# Substitutions in a minibinder against an MCM C-terminal domain protein

The target is the minichromosome maintenance protein MCM C-terminal domain-containing protein from Saccharolobus solfataricus.

Target sequence: MTLFGNFYAVRKLDFEIALRETIGEGKKIMLEEFNHFLSNKENKQLYCNIMNVLKLASKWKDIKNGVEIRMGKVDDKVFSNALQNLVNFNFVSKVDDEYKIVDLMLKEIDFNKC

Starting minibinder sequence: MSLSPRNRKKWAAKLKILIKATNELVDVINALEAAGALNPSPDEAEFIRKVRQLSKDLKAAPPDPLSLFRVVVKIFV

The two are predicted to dock like this:
């Protein structure tokens, strides 16, 4: 048994509440900013599918294949423009021909609900 | 990712509360340790390590909400 006392328990509870609220608000804000990005896009489903596939794939061809399994054939130029838009707005990064979601918390979001 | 001014304020406010709560918890942990009263279980020791790491990394990070949030996610998510 440890002698942490009531002060430790109170401070730990305050911390856990603040942590949970910060993570929850962060998820909410990241989704809100992504939806704002999408608000002027014609093919919202394409962007959401790209984000979901990026959880599993990183190479251009693998990402496109994964997207096409979900929504059908997509023109190469249309796909590349969407992927580049995600890079330009810092939702996705490209390093050495690999694409990755920039923020780890975005990987935790189910983009099927956008 | 670009943040709206409104969302930047909201996020900054939550992070400020978390930073305060983190540092207050570390202060209690340090006081217990100095008094020889800190005898955590293995799970509590890991939690304490993460809280101390969070306090350190939040102080070292750039002050913008996205940078601070990335530290939180790295350690606790």
């Amino acid at each position: 048994m440890t002698l942490f006392g009531n002060f430790y328990a109170v401070r730990k509870l305050d911390f856990e509440i603040a942590l949970r609220e910060t993570i929850g608000e962060g998820k909410k804000i990241m989704l809100e900013e992504f939806n704002h990005f999408l608000s002027n896009k014609e093919n919202k489903q394409l962007y959401c599918n790209i984000m979901n596939v990026l959880k599993l794939a990183s190479k251009w061809k693998d990402i496109k294949n994964g997207v096409e399994i979900r929504m059908g054939k997509v023109d190469d130029k249309v796909f590349s423009n969407a992927l580049q838009n995600l890079v330009n707005f810092n939702f996705v990064s490209k390093v050495d021909d690999e694409y990755k979601i920039v923020d780890l918390m975005l990987k935790e979001i189910d983009f099927n609900k956008c | 990712m670009s943040l709206s001014p409104r969302n930047r304020k909201k996020w900054a406010a939550k992070l400020k509360i978390l930073i305060k709560a983190t540092n207050e918890l570390v202060d209690v942990i340090n006081a217990l340790e100095a008094a020889g009263a800190l005898n955590p279980s293995p799970d509590e020791a890991e939690f304490i390590r993460k809280v101390r790491q969070l306090s350190k990394d939040l102080k070292a990070a750039p002050p913008d909400p996205l940078s601070l949030f990335r530290v939180v996610v790295k350690i606790f998510v």

All structures and effects on binding here are a prediction model's best guesses, and none has been measured.

## K10→Y

With K10→Y in the binder's first helix, predicted affinity holds. The lysine forms a salt bridge with target E25 but sits near the like charge of target K28, whereas the tyrosine simply rests against E25. Binder K14 also loses its contacts with target T22 and E25. Relief of the repulsion may offset these losses, and the starting design stays.

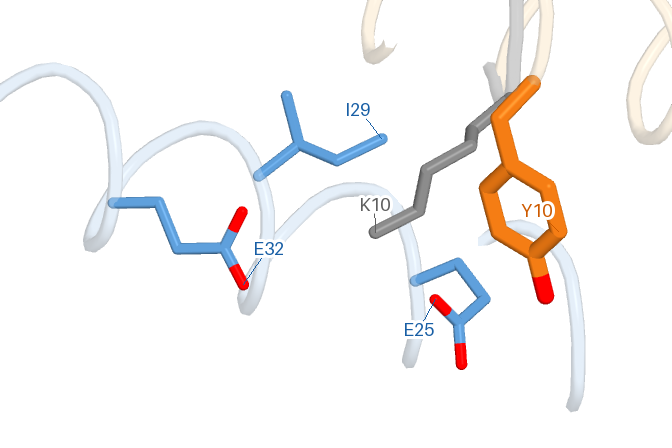
K10→Y beside target E25, I29 and E32, with the old side chain gray, the new one orange and target residues blue. Only one of the repeated predictions is pictured each time, with dashes for its possible hydrogen bonds; the text goes by what most predictions agree on, which may be fewer bonds.

## I29→Y

If I29→Y is introduced into the binder, binding is expected to stay about the same. This first-helix isoleucine lies against target Y8, and the tyrosine keeps that contact while adding a hydrogen bond. The bond may only repay the cost of taking the hydroxyl out of water. Isoleucine is retained.

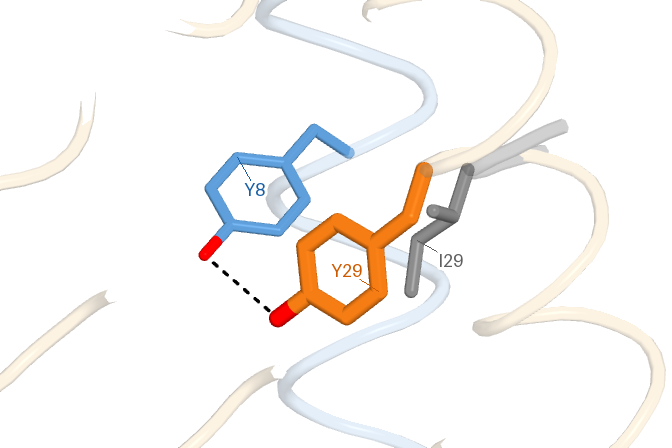
Binder I29→Y next to target Y8.

## L25→M

Swapped into the best design so far, L25→M does not appreciably alter predicted binding. From the first helix, leucine reaches target Y8, R11, K12 and F15. Methionine, also hydrophobic but more flexible, keeps all but F15, which several other binder residues cover. That may be why the loss is tolerated, though the substitution is not kept.

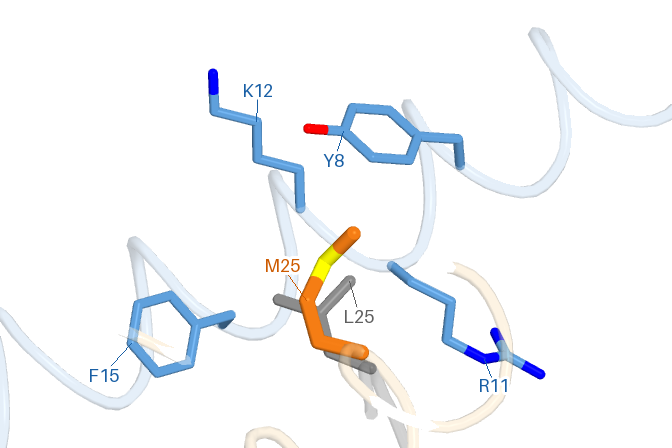
L25→M among target Y8, R11, K12 and F15.

## N39→T

It would seem that N39→T leaves computed affinity where it was. Neither asparagine nor threonine makes a lasting contact with the target from this binder loop, so the interface has little to gain or lose. N39 remains.

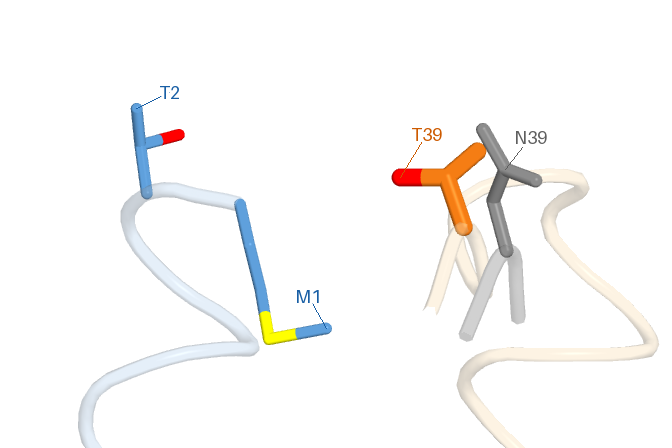
N39→T shown with target M1 and T2.

## P40→V

The P40→V variant is predicted to engage the target about as strongly as the best design so far. Valine frees the backbone from the proline ring in that same loop, but neither residue settles against the target. The starting design again carries on.

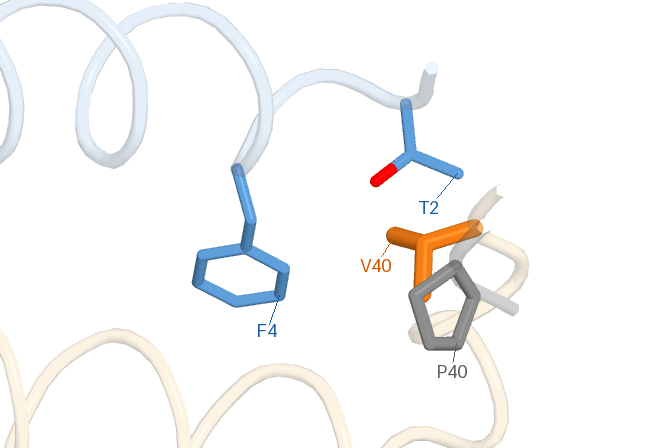
P40→V shown with target T2 and F4.

## S2→K/K10→R

S2→K/K10→R makes predicted binding stronger. In the binder's N-terminal loop, S2 only grazes target E33, and K2 does little more with target E33 and F89. At position 10, arginine keeps the salt bridge to target E25, adds one to E32 and lies against target I29, while the close approach to target K28 disappears.

The broad guanidinium group is well suited to spanning neighbouring carboxylates, which offers a plausible explanation, but the substitutions arrive together and their shares cannot be separated. Both are carried forward.

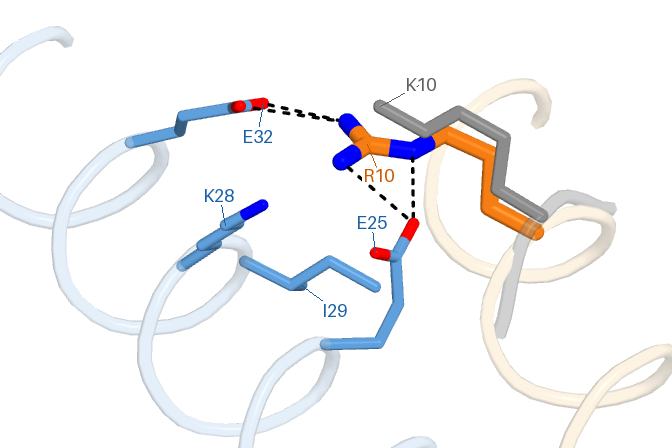
K10→R among target E25, K28, I29 and E32.

## R10→S/F69→R

As a result of R10→S/F69→R, predicted affinity decreases. The short serine hydrogen-bonds to target E25 but gives up the salt bridges and the contact with target I29. In the binder's third helix, F69 covers a largely nonpolar patch of target T22, I23, G26, M30 and M105, of which arginine keeps only the methionines.

R69 does pair with target D103, but binder R70 loses that same partner. Binder E44 and V77 also slip away from target F4 and M105, respectively. Either substitution could account for the decline, and both are dropped.

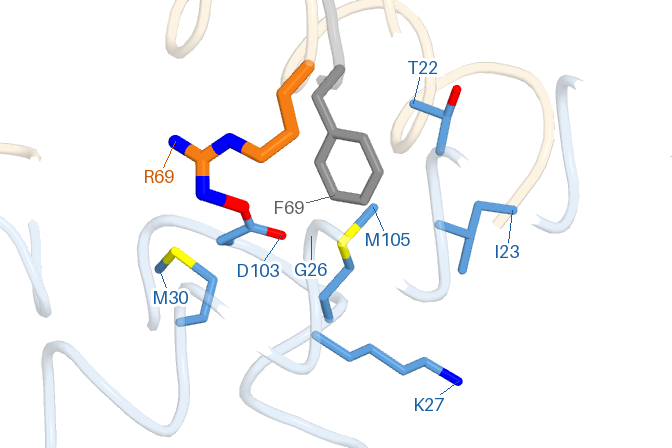
F69→R with target T22, I23, G26, M30, D103 and M105.

## A37→K

If A37→K is introduced, modelled binding stays about the same. This loop alanine brushes the target's M1 and L3, and lysine brushes only L3. The added charge finds no partner at this edge of the interface, and alanine is kept.

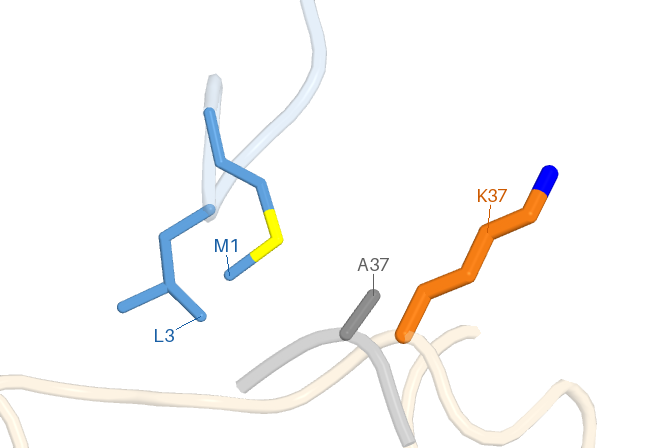
A37→K near target M1 and L3.

## E44→R

Placed in the best design so far, E44→R leaves predicted binding essentially unaltered. The glutamate, in the binder's second helix, touches target F4 and hydrogen-bonds to target Y8. Arginine instead leans against Y8, perhaps an even trade. Reversing the charge brings no clear advantage, so E44 stays.

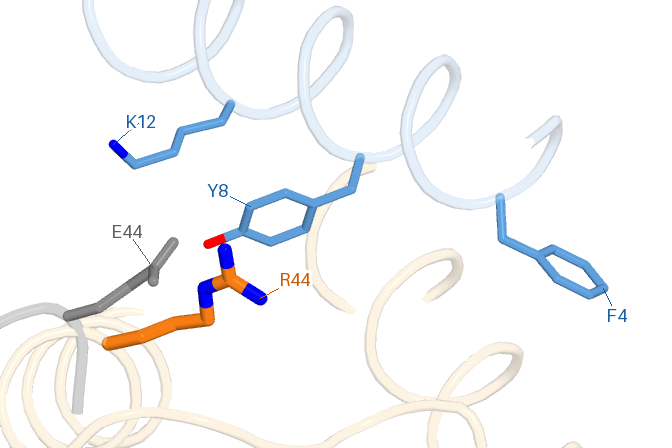
E44→R beside target F4, Y8 and K12.

## L18→M/E44→V

L18→M/E44→V appears to leave computed affinity where it was. In the first helix, methionine meets the same target residues as leucine: F15, A18, L19 and T22. The short valine at position 44 gives up glutamate's contacts and only just reaches target Y8. Binder K14 loses its hydrogen bond to target T22, and binder A21 parts from target F15. The contacts do not explain why these losses cost so little. Neither substitution is adopted.

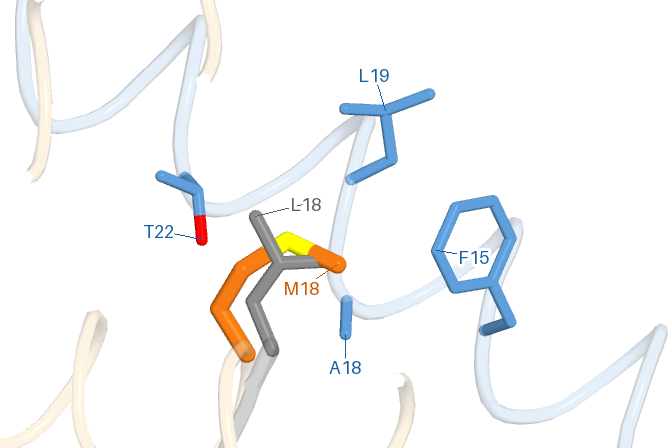
L18→M with target F15, A18, L19 and T22.

## I17→T/E44→R

The I17→T/E44→R variant is expected to engage the target about as strongly as the best design so far. Position 17, on the first helix, skims target A18 whether it is isoleucine or threonine, suggesting a peripheral role. R44 again rests on target Y8 in place of glutamate's contacts, as it does when introduced alone. The pair is set aside.

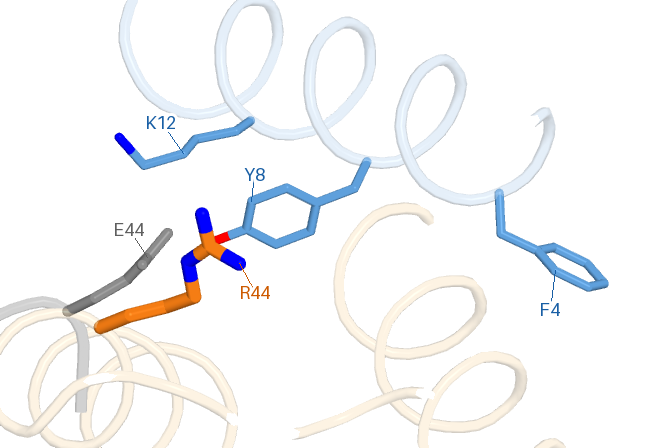
E44→R in the paired variant, with target F4, Y8 and K12.

## A37→R

A37→R makes no real difference to predicted binding. Arginine extends from the binder loop toward target T2, L3 and F4 but makes only glancing contact, and binder E44 loses touch with target F4. As with lysine, a long basic side chain seems to find nothing to hold here. Alanine remains.

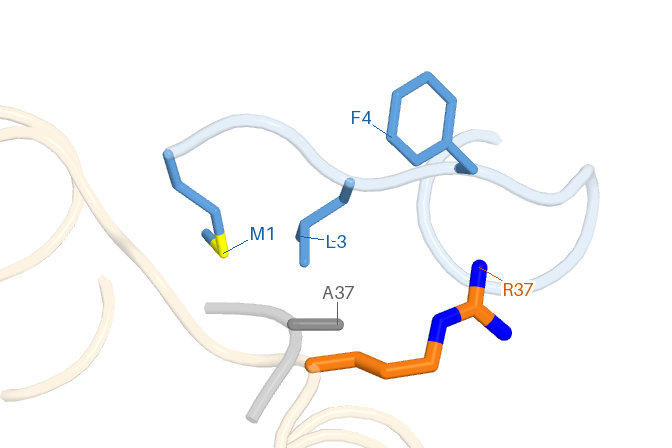
A37→R near target M1, L3 and F4.

## M1→F/R10→K

As a result of M1→F/R10→K, modelled affinity decreases. At the binder's N-terminus, phenylalanine contacts target M30, E33 and F91 as methionine does, but its backbone hydrogen bond moves from target N90 to F89. Lysine at position 10 keeps target E25, loses target E32 and I29, and again comes close to target K28. Binder E44 also leaves target F4.

The result fits a preference for arginine at position 10, although the rigid ring at position 1 could also be responsible. Neither substitution is kept.

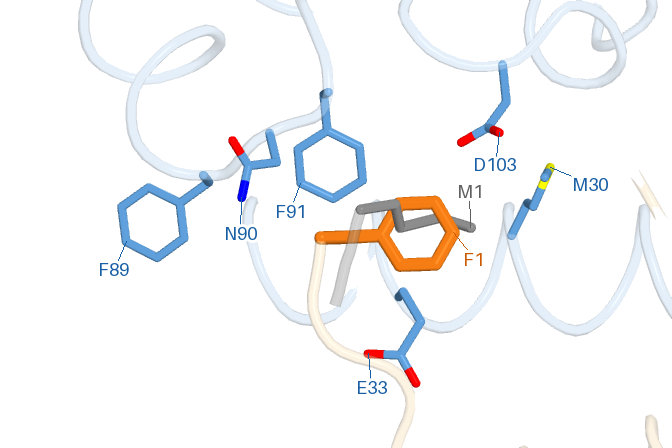
Binder M1→F with target M30, E33, F89, N90 and F91.

## L3→A/E24→P

If L3→A/E24→P is introduced into the binder, binding is predicted to stay about the same. Alanine in the N-terminal loop gives up most of leucine's contact with target E33. Proline in the first helix replaces a salt bridge to target R11 with simple packing. Elsewhere, binder V72 gains target I23 while binder E44 loses target F4. Proline usually strains a helix, and the contacts do not readily explain this tolerance. The pair is not carried forward.

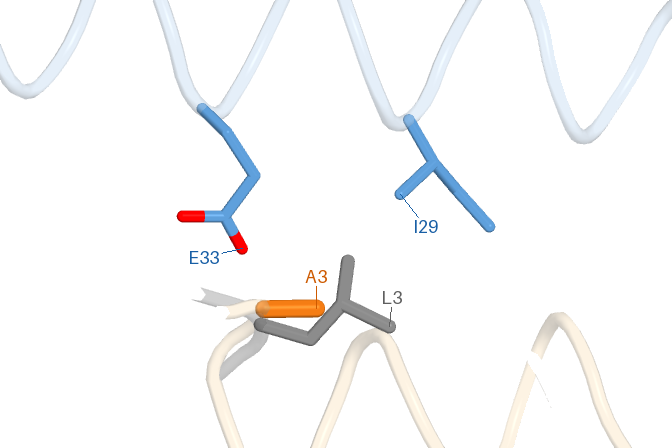
Binder L3→A beside target I29 and E33.

## W11→L

Swapped into the best design so far, W11→L boosts predicted binding. The first-helix tryptophan lies across target G26, I29 and M30, whereas leucine makes only light contact with target T22, G26 and I29, so the local contacts alone do not explain the gain.

Farther away, binder M1 picks up target L106, binder V72 reaches target I23 and binder V77 meets target E108, although binder M1 and E44 lose target E33 and F4, respectively. Removing the bulky indole may let the N-terminus and the third helix settle more closely on the target. L11 is carried forward with K2 and R10.

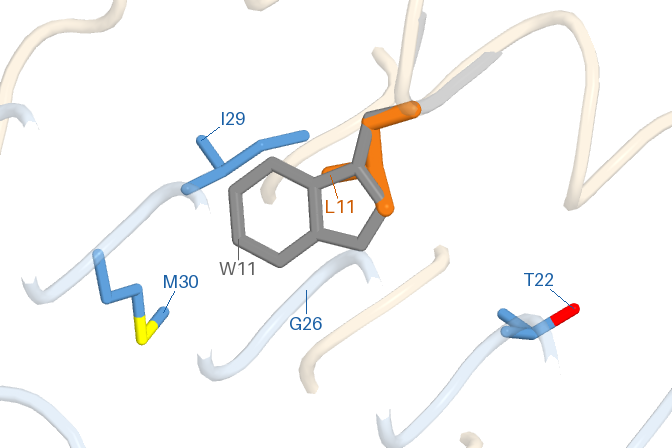
W11→L facing target T22, G26, I29 and M30.

## M1→S

The M1→S variant is predicted to engage the target less strongly than the best design so far. Serine preserves the backbone hydrogen bond to target N90 and the contact with target F91, but lacks methionine's reach to target M30 and L106. Binder V72 also loses target I23. Since the backbone bond survives, the hydrophobic side chain probably matters in its own right. Methionine stays.

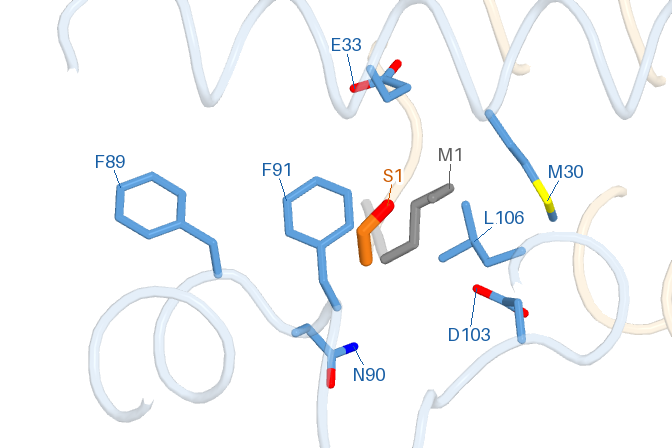
Binder M1→S with target M30, N90, F91 and L106.

## L18→Q

It would seem that L18→Q leaves predicted affinity where it was. Glutamine remains against target A18 and L19 and gives up F15, while hydrogen-bonding to target T22 and the backbone of L19. Binder L11 gains target I29, but binder K14 loses its hydrogen bond to target T22, and binder A21 and V72 lose target F15 and I23, respectively. An amide with partners to satisfy it may compensate for the lost nonpolar contact. Leucine is retained.

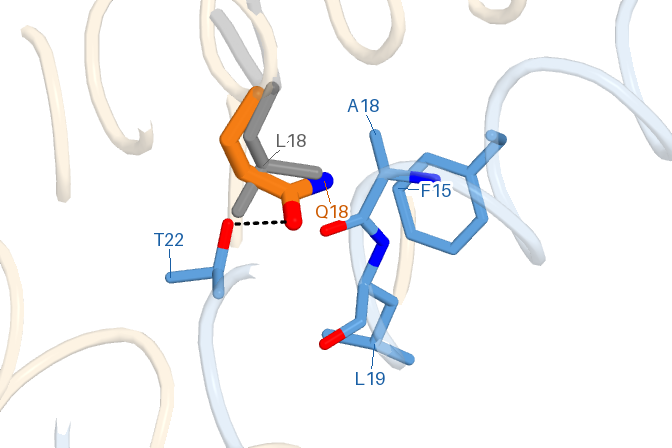
L18→Q with target F15, A18, L19 and T22.

## L25→Y

L25→Y makes computed binding much the same. Tyrosine keeps leucine's contacts with target Y8, R11, K12 and F15 and adds a hydrogen bond to Y8. Meanwhile, binder A21 and I29 lose target F15 and Y8, respectively, so the larger ring may gain its bond at its neighbours' expense. It is not adopted.

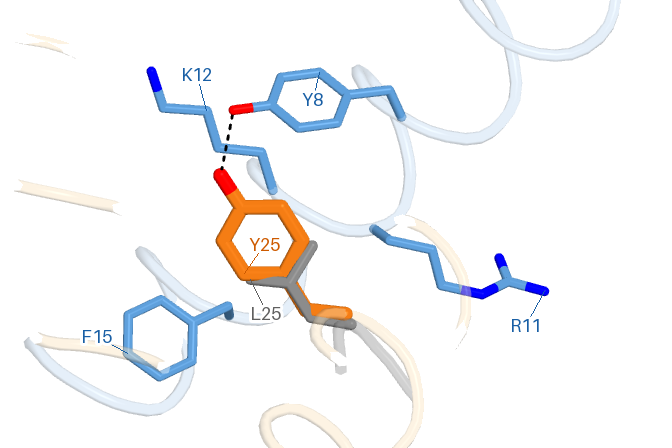
L25→Y among target Y8, R11, K12 and F15.

## S2→K/K10→R/W11→L

The best design overall carries S2→K/K10→R/W11→L. It is predicted to bind far better than the starting design, and its interface is modelled with confidence.

Final sequence: MKLSPRNRKRLAAKLKILIKATNELVDVINALEAAGALNPSPDEAEFIRKVRQLSKDLKAAPPDPLSLFRVVVKIFV

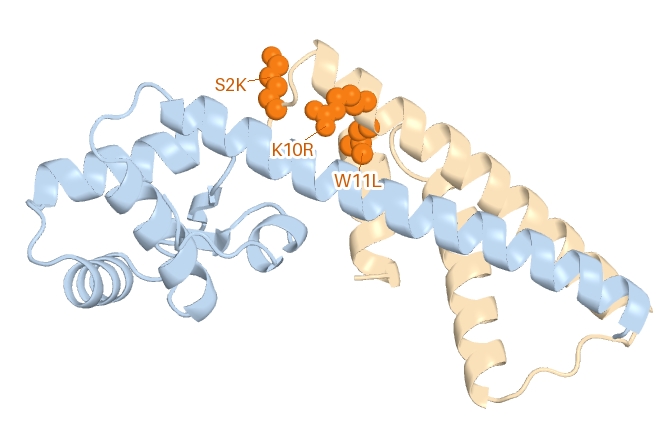
The final complex, with the target pale blue, the binder pale orange and the side chains from S2→K/K10→R/W11→L as orange spheres.

The predictions favor a largely hydrophobic binder face bordered by complementary charges. Binder L25, V28, I29 and L32 surround target Y8, binder L18, F47, V51, L54 and F76 cover target F15, and binder F69, V72, V73 and V77 occupy the patch around target I23 and M105. Salt bridges join binder R10 to target E25 and E32, and binder K14, E24, E44 and R70 to target E21, R11, K12 and D103, respectively. Many of these positions are never varied, so their roles rest on the modelled structure alone.

The clearest preferences are for leucine over tryptophan at binder position 11 and for a long nonpolar methionine over serine at position 1. Arginine at 10 and phenylalanine at 69 also appear favored, though only from paired substitutions, and K2 is never tested alone. Positions 18, 25, 29 and 44 tolerate the alternatives tried without benefit, as do loop positions 37, 39 and 40. The predictions argue against trimming binder M1 to a small polar residue, and more tentatively against shortening R10 or putting a charge in place of F69.